A Nanobody Against a GFA Family Protein, One Candidate at a Time

The target is a GFA family protein from Acuticoccus, and the binder is a nanobody; residues in both are numbered sequentially along the chains shown.

Target sequence: MKSLTGECPCGSLSFGASGPAVWTVFCHCTECRDWSGSPLSLWVGFPSESVVFGGWILWRPGKSIDVMRGFCGKCGAAVIYRDRSMLQEETYVNGLLVHEPDRVKPAGHAFWRERISYIACSDDLPRWEGYSRARRLRLVES

Starting nanobody sequence: QVQLVESGGGLVQVGGSLRLSCVVSGSDFSYDLVGWYRQAPGKRREMVADIDYDGVAYYAGSVKGRFTISRDNAKKTSYLQMNNVKPEDTGVYYCRLEGQRIYWGQGTQVTVSS

The two are predicted to dock like this:
């Protein structure tokens, strides 16, 4: 049984993930903002072999050739961030597109130094410098 | 059952050319991302090239200008044309399909000799 499911707004691109997420994070990086048109993104990461997709995915490379971003081929919604670097392959899904999104529990804020300064975040979660998309992060000094 | 079968590997002289093929069965190939990866002795598997369903291709910096990826959706086949090969191109070349799941072929050996 899949532990997490979701879909794009039009329903054409769907996803299901088995097992627990390896990392859930708010990402403040410029690239995520540029591709989403949003001040930050919420990503839920899994081992890539644990995620199954239905429907049509439009793939675009990120700044790194090891990163592929997936969009619904019909409605254009940003759904997937896939890190194909050789340490471990991880596939992230847009946490706001998960069915029952309040069940998603972010672990912290990555790329905190790149944040949009007028967007206040008042939670007590860790703020990281954002050097590792594989969860290898250094805390920003409190 | 999705299967990927690579062929066309072998021995090639430095500066020579070689064409690899990957035939896909059991998938609606036409809308999937197809890629080629390679693994040199003692190294991790690395991306070489990708081609999306619309024919737009992306290349690792080390092969750009020398290698060309293509696809024939009617034959469910991807090709990797390797030109002006170098010793560092030696390795096992794998076809990869990113569809509903990620699928890998078994690989084909390419050996560049001087």
């Amino acid at each position: 049984m899949k532990s997490l499911t979701g879909e794009c707004p039009c329903g054409s691109l769907s996803f299901g993930a088995s097992g627990p997420a390896v990392w859930t994070v708010f990402c403040h990086c410029t690239e995520c903002r540029d591709w989403s048109g949003s001040p930050l993104s919420l990503w839920v990461g899994f081992p890539s072999e644990s995620v199954v997709f239905g429907g049509w995915i439009l793939w675009r490379p990120g700044k790194s050739i090891d990163v592929m971003r997936g969009f619904c081929g019909k409605c254009g919604a940003a759904v997937i961030y896939r890190d194909r670097s050789m340490l471990q392959e991880e596939t992230y899904v847009n946490g706001l597109l998960v069915h029952e999104p309040d069940r998603v529990k972010p672990a912290g804020h990555a790329f905190w130094r790149e944040r949009i300064s007028y967007i206040a975040c008042s939670d007590d979660l860790p703020r990281w410098e954002g050097y590792s998309r594989a969860r290898r992060l250094r805390l920003v000094e409190s | 059952q999705v299967q990927l079968v690579e062929s066309g590997g072998g021995l090639v002289q430095v500066g020579g050319s070689l064409r690899l093929s990957c035939v896909v069965s059991g998938s609606d190939f036409s809308y999937d991302l197809v890629g080629w990866y390679r693994q040199a002795p003692g190294k991790r598997r690395e991306m070489v090239a990708d081609i999306d369903y619309d024919g737009v291709a992306y290349y690792a910096g080390s092969v750009k200008g020398r290698f060309t990826i293509s696809r024939d959706n009617a034959k469910k086949t991807s090709y990797l044309q390797m030109n002006n090969v170098k010793p560092e191109d030696t390795g096992v070349y794998y076809c990869r399909l990113e569809g509903q799941r990620i699928y890998w072929g078994q690989g084909t050996q390419v050996t560049v000799s001087s």

Every structure and every outcome described here is computed: a model's interface score stands in for binding, and nothing has been measured in the laboratory.

The first candidate carries three mutations, Y31R + D52F + Y53H. It is superior to the starting design by the score and becomes the current lead, so all three are carried forward. Residue 31 is in CDR1, and both Tyr31 and its replacement Arg31 rest against the target's Trp56. In CDR2, Asp52 had a salt bridge with the target's Arg60 and a hydrogen bond to the backbone of Trp59; Phe52 instead lies against Trp59, Arg60 and Pro61. Tyr53 touched Trp56 and Leu58, while His53 keeps only Leu58. The broad, nonpolar Phe52 may suit this patch, but the three changes arrive together and none can be credited alone.

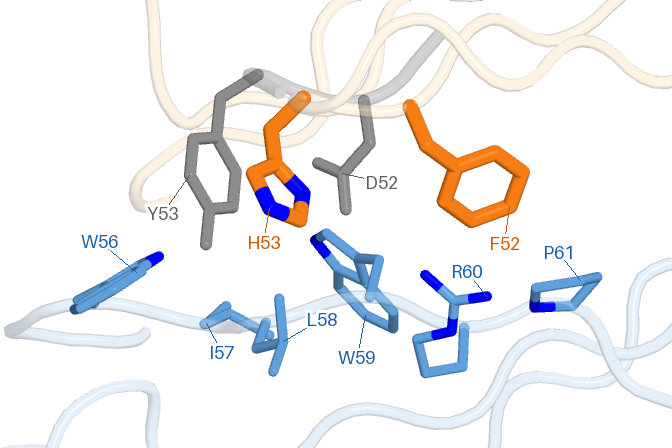
Close-up of D52F + Y53H, with the old side chains in gray, the new ones in orange and target residues, among them Trp56, Leu58, Trp59, Arg60 and Pro61, in blue. Throughout, dashed lines are the polar contacts of just the one model drawn; some don't hold up in repeat predictions, and the text doesn't count them.

Next comes E98D, a single mutation in CDR3. Computed binding goes up again, and Asp98 joins the current lead. Glu98 lay against the target's Trp59 and formed a salt bridge with the target's Arg82, with the target's acidic Glu89 also nearby. Asp98 keeps both the Trp59 contact and the salt bridge, and its backbone now hydrogen-bonds to Trp59. A plausible reading is that the shorter acid holds on to the useful charge while letting the loop sit closer to the target.

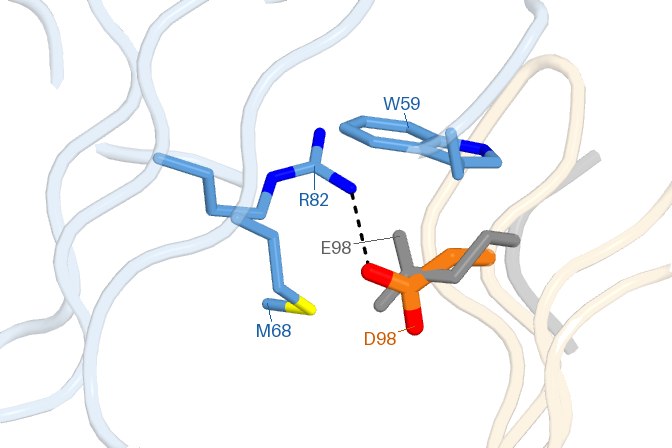
Close-up of E98D, with the target's Trp59, Met68 and Arg82.

The third candidate tests Y58H, at the CDR2 position that contacts the target's Pro61. Predicted affinity is essentially unchanged, and the current lead keeps Tyr58. His58 still meets Pro61 and also reaches the target's Ile65, while the binder's Tyr37 loses its packing against the target's Arg84. Histidine is a smaller ring than tyrosine, yet it seems to fill the same role here, and the added Ile65 contact brings no visible gain.

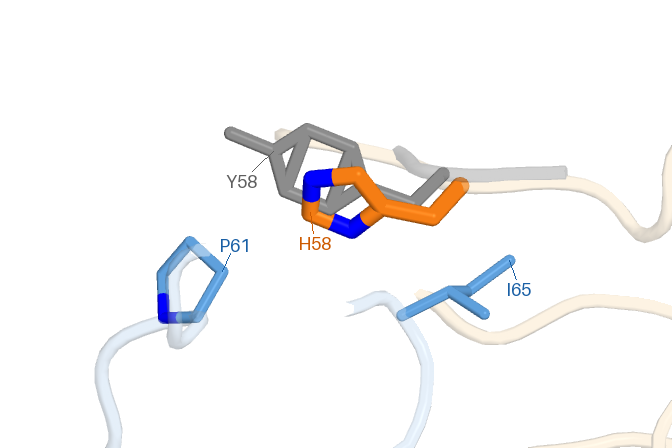
Close-up of Y58H, with the target's Pro61 and Ile65.

F52D puts aspartate back at position 52, this time with the rest of the current lead in place. By the score it is far inferior, and Phe52 stays. Phe52 covers the target's Trp59, Arg60 and Pro61, whereas Asp52 makes only marginal contact with Trp59 and Arg60. The backbone hydrogen bond from Asp98 to Trp59 disappears as well. Because this is a single change, it isolates the value of Phe52 in this setting: a small charged side chain probably cannot replace the nonpolar surface that the ring provides.

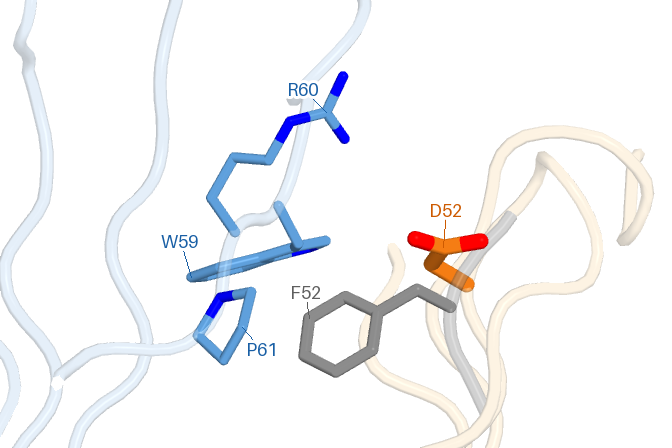
Close-up of F52D, with the target's Trp59, Arg60 and Pro61.

Another triple follows: R31V + D54Q + I102D. Its predicted affinity is far lower than that of the current lead, which stands. In the lead, Arg31 lies against the target's Trp56, Asp54 in CDR2 forms a salt bridge with the target's Arg60, and Ile102 in CDR3 rests on the target's Arg82. The model does not place this variant reliably, so its new contacts cannot be read. Glutamine has no charge with which to keep the Arg60 salt bridge, and that may contribute, but the harm cannot be divided among the three mutations.

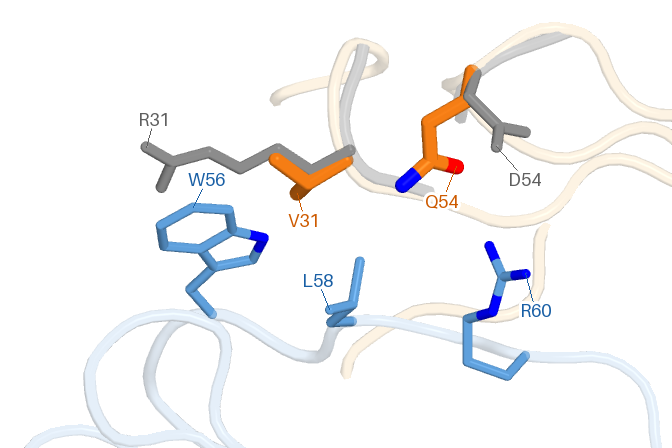
Close-up of R31V + D54Q, the variant laid onto the earlier design's pose, with the target's Trp56, Leu58 and Arg60.

R96G removes a whole side chain from CDR3. The result is far inferior by the score, and Arg96 is retained. In the current lead, Arg96 forms a salt bridge with the target's Glu89, even though it also sits near the like-charged Arg82 of the target. Here too the model gives no dependable placement, so the contacts of the variant are unknown. Since glycine has no side chain to pair with Glu89, loss of that salt bridge is the likeliest explanation.

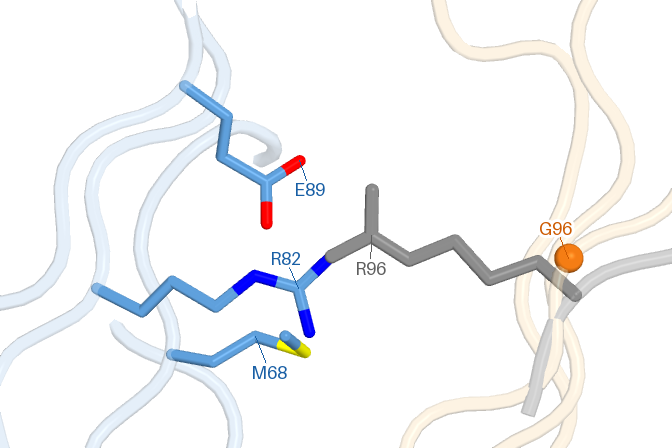
Close-up of R96G, with the target's Met68, Arg82 and Glu89.

With F52V, position 52 is tested a third time, now with a small nonpolar residue. Computed binding goes down, plainly but less drastically than with aspartate, so Phe52 remains in the current lead. Val52 keeps contact with the target's Trp59 but gives up Arg60 and Pro61. The backbone hydrogen bond from Asp98 to Trp59 is lost again, while His53 trades Leu58 for Trp56 and Ile102 gains a contact with Ser48. Nonpolar character alone appears not to be enough; the size of the phenylalanine ring seems to matter too.

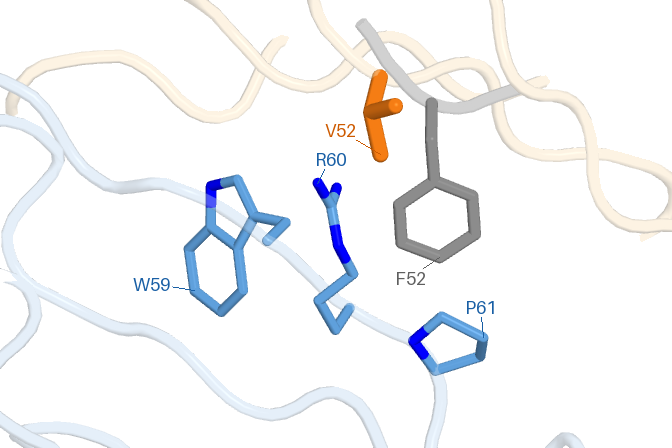
Close-up of F52V, with the target's Trp59, Arg60 and Pro61.

R31Q exchanges a charged CDR1 side chain for a neutral polar one. The score hardly moves, and the current lead is kept as it is. Arg31 and Gln31 both lie against the target's Trp56, and no other contact is reported to change. The positive charge at this position therefore looks dispensable, at least when a side chain of similar reach takes its place.

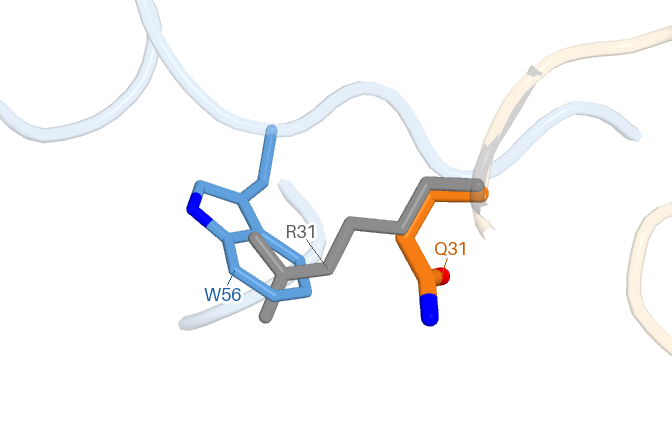
Close-up of R31Q, with the target's Trp56.

The next candidate combines R31S + Y58V + D98I, one mutation in each CDR. Predicted affinity is far lower, and none of the three is adopted. The current lead has Arg31 against the target's Trp56, Tyr58 against Pro61, and Asp98 bound to Trp59 and Arg82. The variant has no trustworthy pose, so what replaces these contacts is unclear. Isoleucine carries no charge and cannot form the salt bridge with Arg82, which may be part of the problem, though the other two mutations could also contribute.

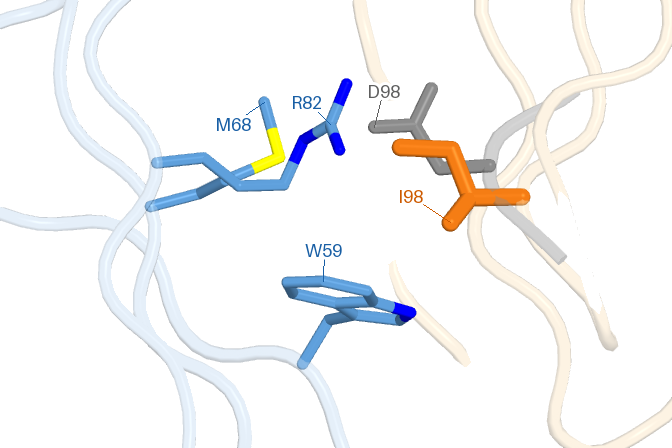
Close-up of D98I, with the target's Trp59, Met68 and Arg82.

L33W enlarges a nonpolar CDR1 residue. It is far inferior to the current lead by the score, and Leu33 stays. Both Leu33 and Trp33 touch the target's Trp59 and Met68, so the direct contacts look alike. The reported losses are elsewhere: the binder's framework residues Tyr37 and Met47 no longer pack against the target's Arg84. One possibility is that the bulky tryptophan does not fit the space leucine occupies and disturbs its surroundings, but the listed contacts only partly account for so large a drop.

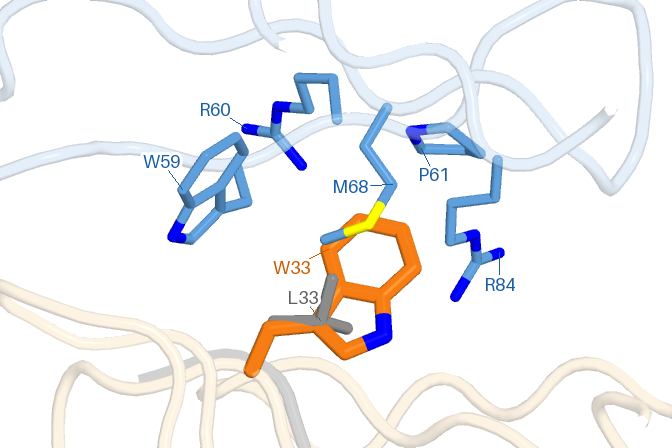
Close-up of L33W, with the target's Trp59, Arg60, Pro61, Met68 and Arg84.

Y59F takes a single hydroxyl group away from CDR2. Computed binding stays level, and the current lead does not change. Tyr59 is at the margin of the interface, only just reaching the target's Ile65, and Phe59 is no closer. His53 loses its contact with the target's Leu58, with no visible cost. The hydroxyl of Tyr59 probably contributes little to binding.

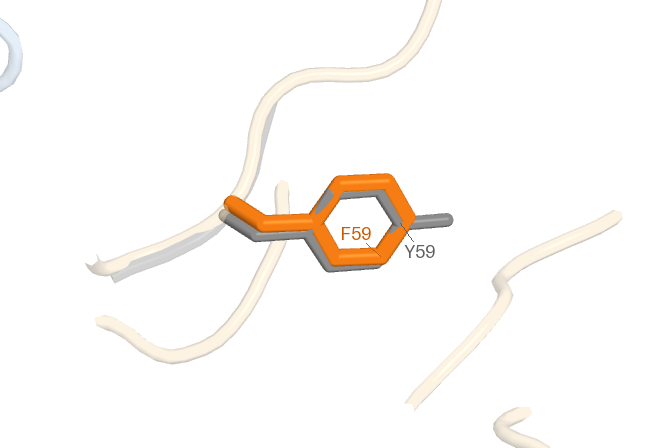
Close-up of Y59F, where no target residue is near enough to be drawn.

Q100A trims a CDR3 side chain to a single methyl group. The outcome is about even with the current lead, which keeps Gln100. Gln100 pairs backbone to backbone with the target's Phe53, and its side chain also rests on that residue. Ala100 loses the side-chain contact but preserves the backbone pairing. This suggests that the backbone does most of the useful work at this position.

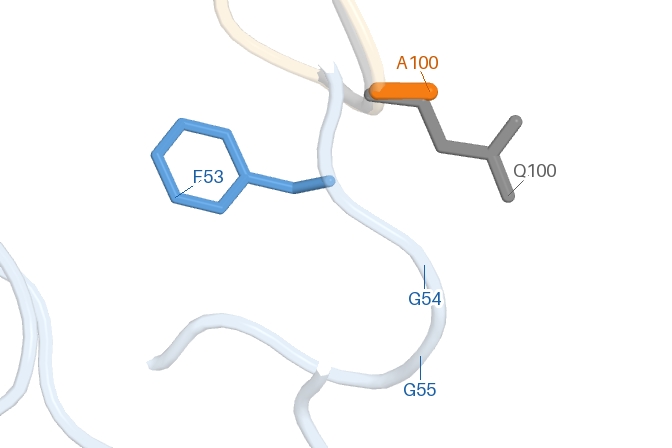
Close-up of Q100A, with the target's Phe53, Gly54 and Gly55.

R31Y + D98T + G99S changes CDR1 and two neighboring residues of CDR3. By the score this candidate is far inferior, and the current lead stands. Tyr31 still contacts the target's Trp56. Thr98 still touches Trp59, but the backbone hydrogen bond to that residue and the salt bridge with Arg82 are both gone. Ser99, like Gly99 before it, makes only slight contact with the target. Losing the negative charge at position 98 is a reasonable suspect, although the grouped mutations leave this unproven.

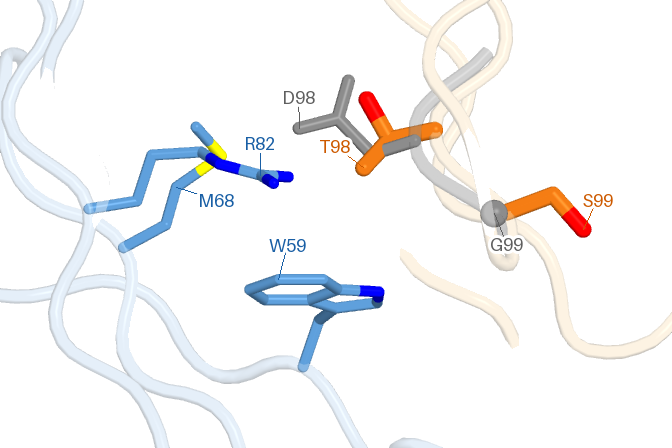
Close-up of D98T + G99S, with the target's Trp59, Met68 and Arg82.

G99L places a large nonpolar side chain where the CDR3 loop had none. Predicted affinity is much the same, so the current lead keeps Gly99. Either residue only grazes the target's Phe53 and Ile57. The extra nonpolar surface seems to go unused, and the position appears to tolerate the added size.

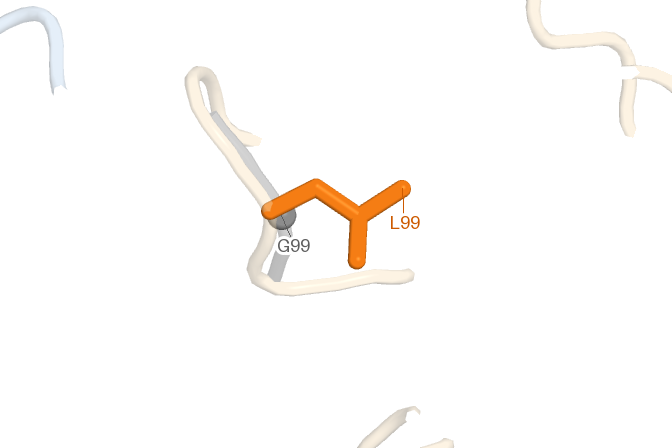
Close-up of G99L, where no target residue is near enough to be drawn.

I102Y alters the far end of CDR3. Computed binding goes down steeply, and Ile102 is kept. Ile102 rests on the target's Arg82, whereas Tyr102 meets Ser48 instead. Neighboring contacts rearrange: Asp98 packs against Met68 rather than Trp59, the framework residue Arg44 leaves Leu87 for a hydrogen bond to the backbone of Ser85, Gln100 gains Gly54, and Tyr37 loses its packing on Arg84. The larger, more polar tyrosine may push this part of the interface out of its arrangement, and the new contacts do not make up for it.

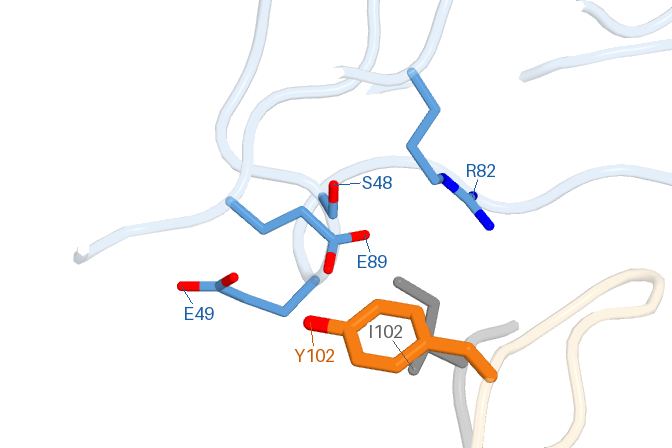
Close-up of I102Y, with the target's Ser48, Glu49, Arg82 and Glu89.

Three CDR3 residues change at once in D98W + Q100L + R101Y. The score places this candidate far below the current lead, which is left untouched. The whole binder settles into a different pose. Trp98 now lies against the target's Ser14 and Gly54, without the earlier Trp59 and Arg82 interactions. The backbone of Leu100 pairs with Gly55 rather than Phe53, and Tyr101 has no lasting contact where Arg101 had rested on Val52. A bulky, uncharged tryptophan cannot replace the acid's salt bridge, but the blame cannot be assigned to one mutation.

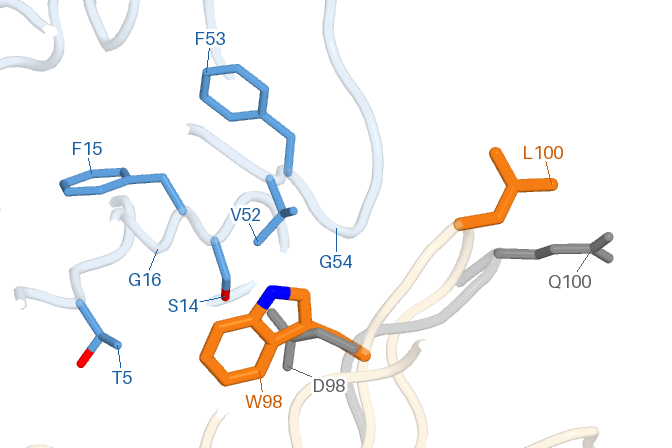
Close-up of D98W + Q100L, the old binder laid onto the new pose, with target residues including Ser14, Val52, Phe53 and Gly54.

Y58R returns to the CDR2 position where histidine was tried. This candidate is superior by the score and becomes the current lead, with Arg58 carried forward. Tyr58 touched only the target's Pro61. Arg58 keeps that contact, adds Ile65, and uses its side chain to hydrogen-bond to the backbone of Ser64, Ile65 and Val67. It also lies near the target's like-charged Arg84, an apparent drawback. His58 reached Ile65 without any gain, so the new hydrogen bonds are the more likely source of the improvement.

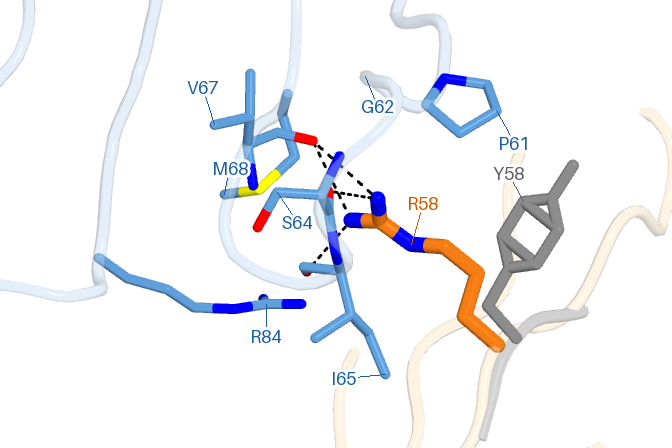
Close-up of Y58R, with the target's Pro61, Gly62, Ser64, Ile65, Val67, Met68 and Arg84.

The best design overall is therefore the starting nanobody with Y31R + D52F + Y53H + E98D + Y58R, and its predicted affinity is far higher than that of the starting design.

Final nanobody sequence: QVQLVESGGGLVQVGGSLRLSCVVSGSDFSRDLVGWYRQAPGKRREMVADIFHDGVARYAGSVKGRFTISRDNAKKTSYLQMNNVKPEDTGVYYCRLDGQRIYWGQGTQVTVSS

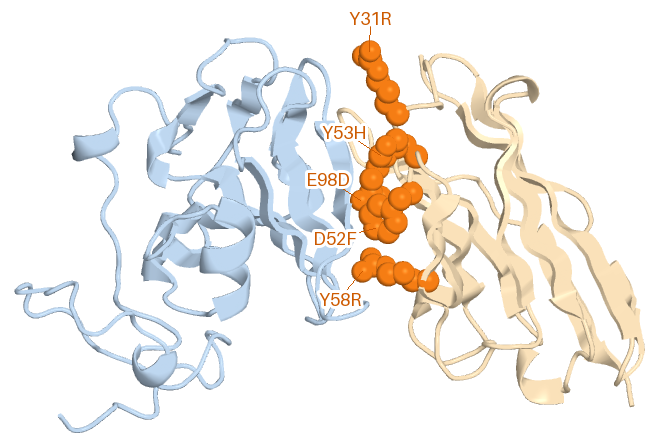
The whole final complex, with the target in pale blue, the binder in pale orange, and the side chains that differ from the start as orange spheres.

Taken together, the predictions favor a binder that covers the target's Trp59, Arg60 and Pro61 with a broad nonpolar ring and places charges precisely around that patch. Position 52 shows this most clearly: phenylalanine outscores both valine and aspartate there. At position 58, a long side chain that can hydrogen-bond to the target's backbone from Ser64 to Val67 is favored; arginine does this, while tyrosine and histidine score alike without it.

In CDR3, the predictions favor a short acid at position 98, facing Arg82. Aspartate outscores glutamate, and every candidate that loses the acid falls far behind, though always alongside other mutations. Arginine at position 96, paired with Glu89, also looks important, as does isoleucine at position 102, where tyrosine costs a great deal. In CDR1, leucine at position 33 is favored over the bulkier tryptophan. Asp54 and Asp50 form salt bridges with Arg60 and Arg84 in the final model, but neither has been tested alone.

Other positions are more forgiving. Glutamine serves as well as arginine at position 31, phenylalanine as well as tyrosine at 59, and leucine as well as glycine at 99. Alanine is enough at position 100 as long as the backbone pairing with Phe53 survives. The separate value of His53 remains unknown. What the predictions advise against is shrinking or charging position 52, removing the side chain of Arg96, and adding bulk at positions 33 or 102; giving up the acid at 98 also looks risky, with the doubt that grouped mutations leave.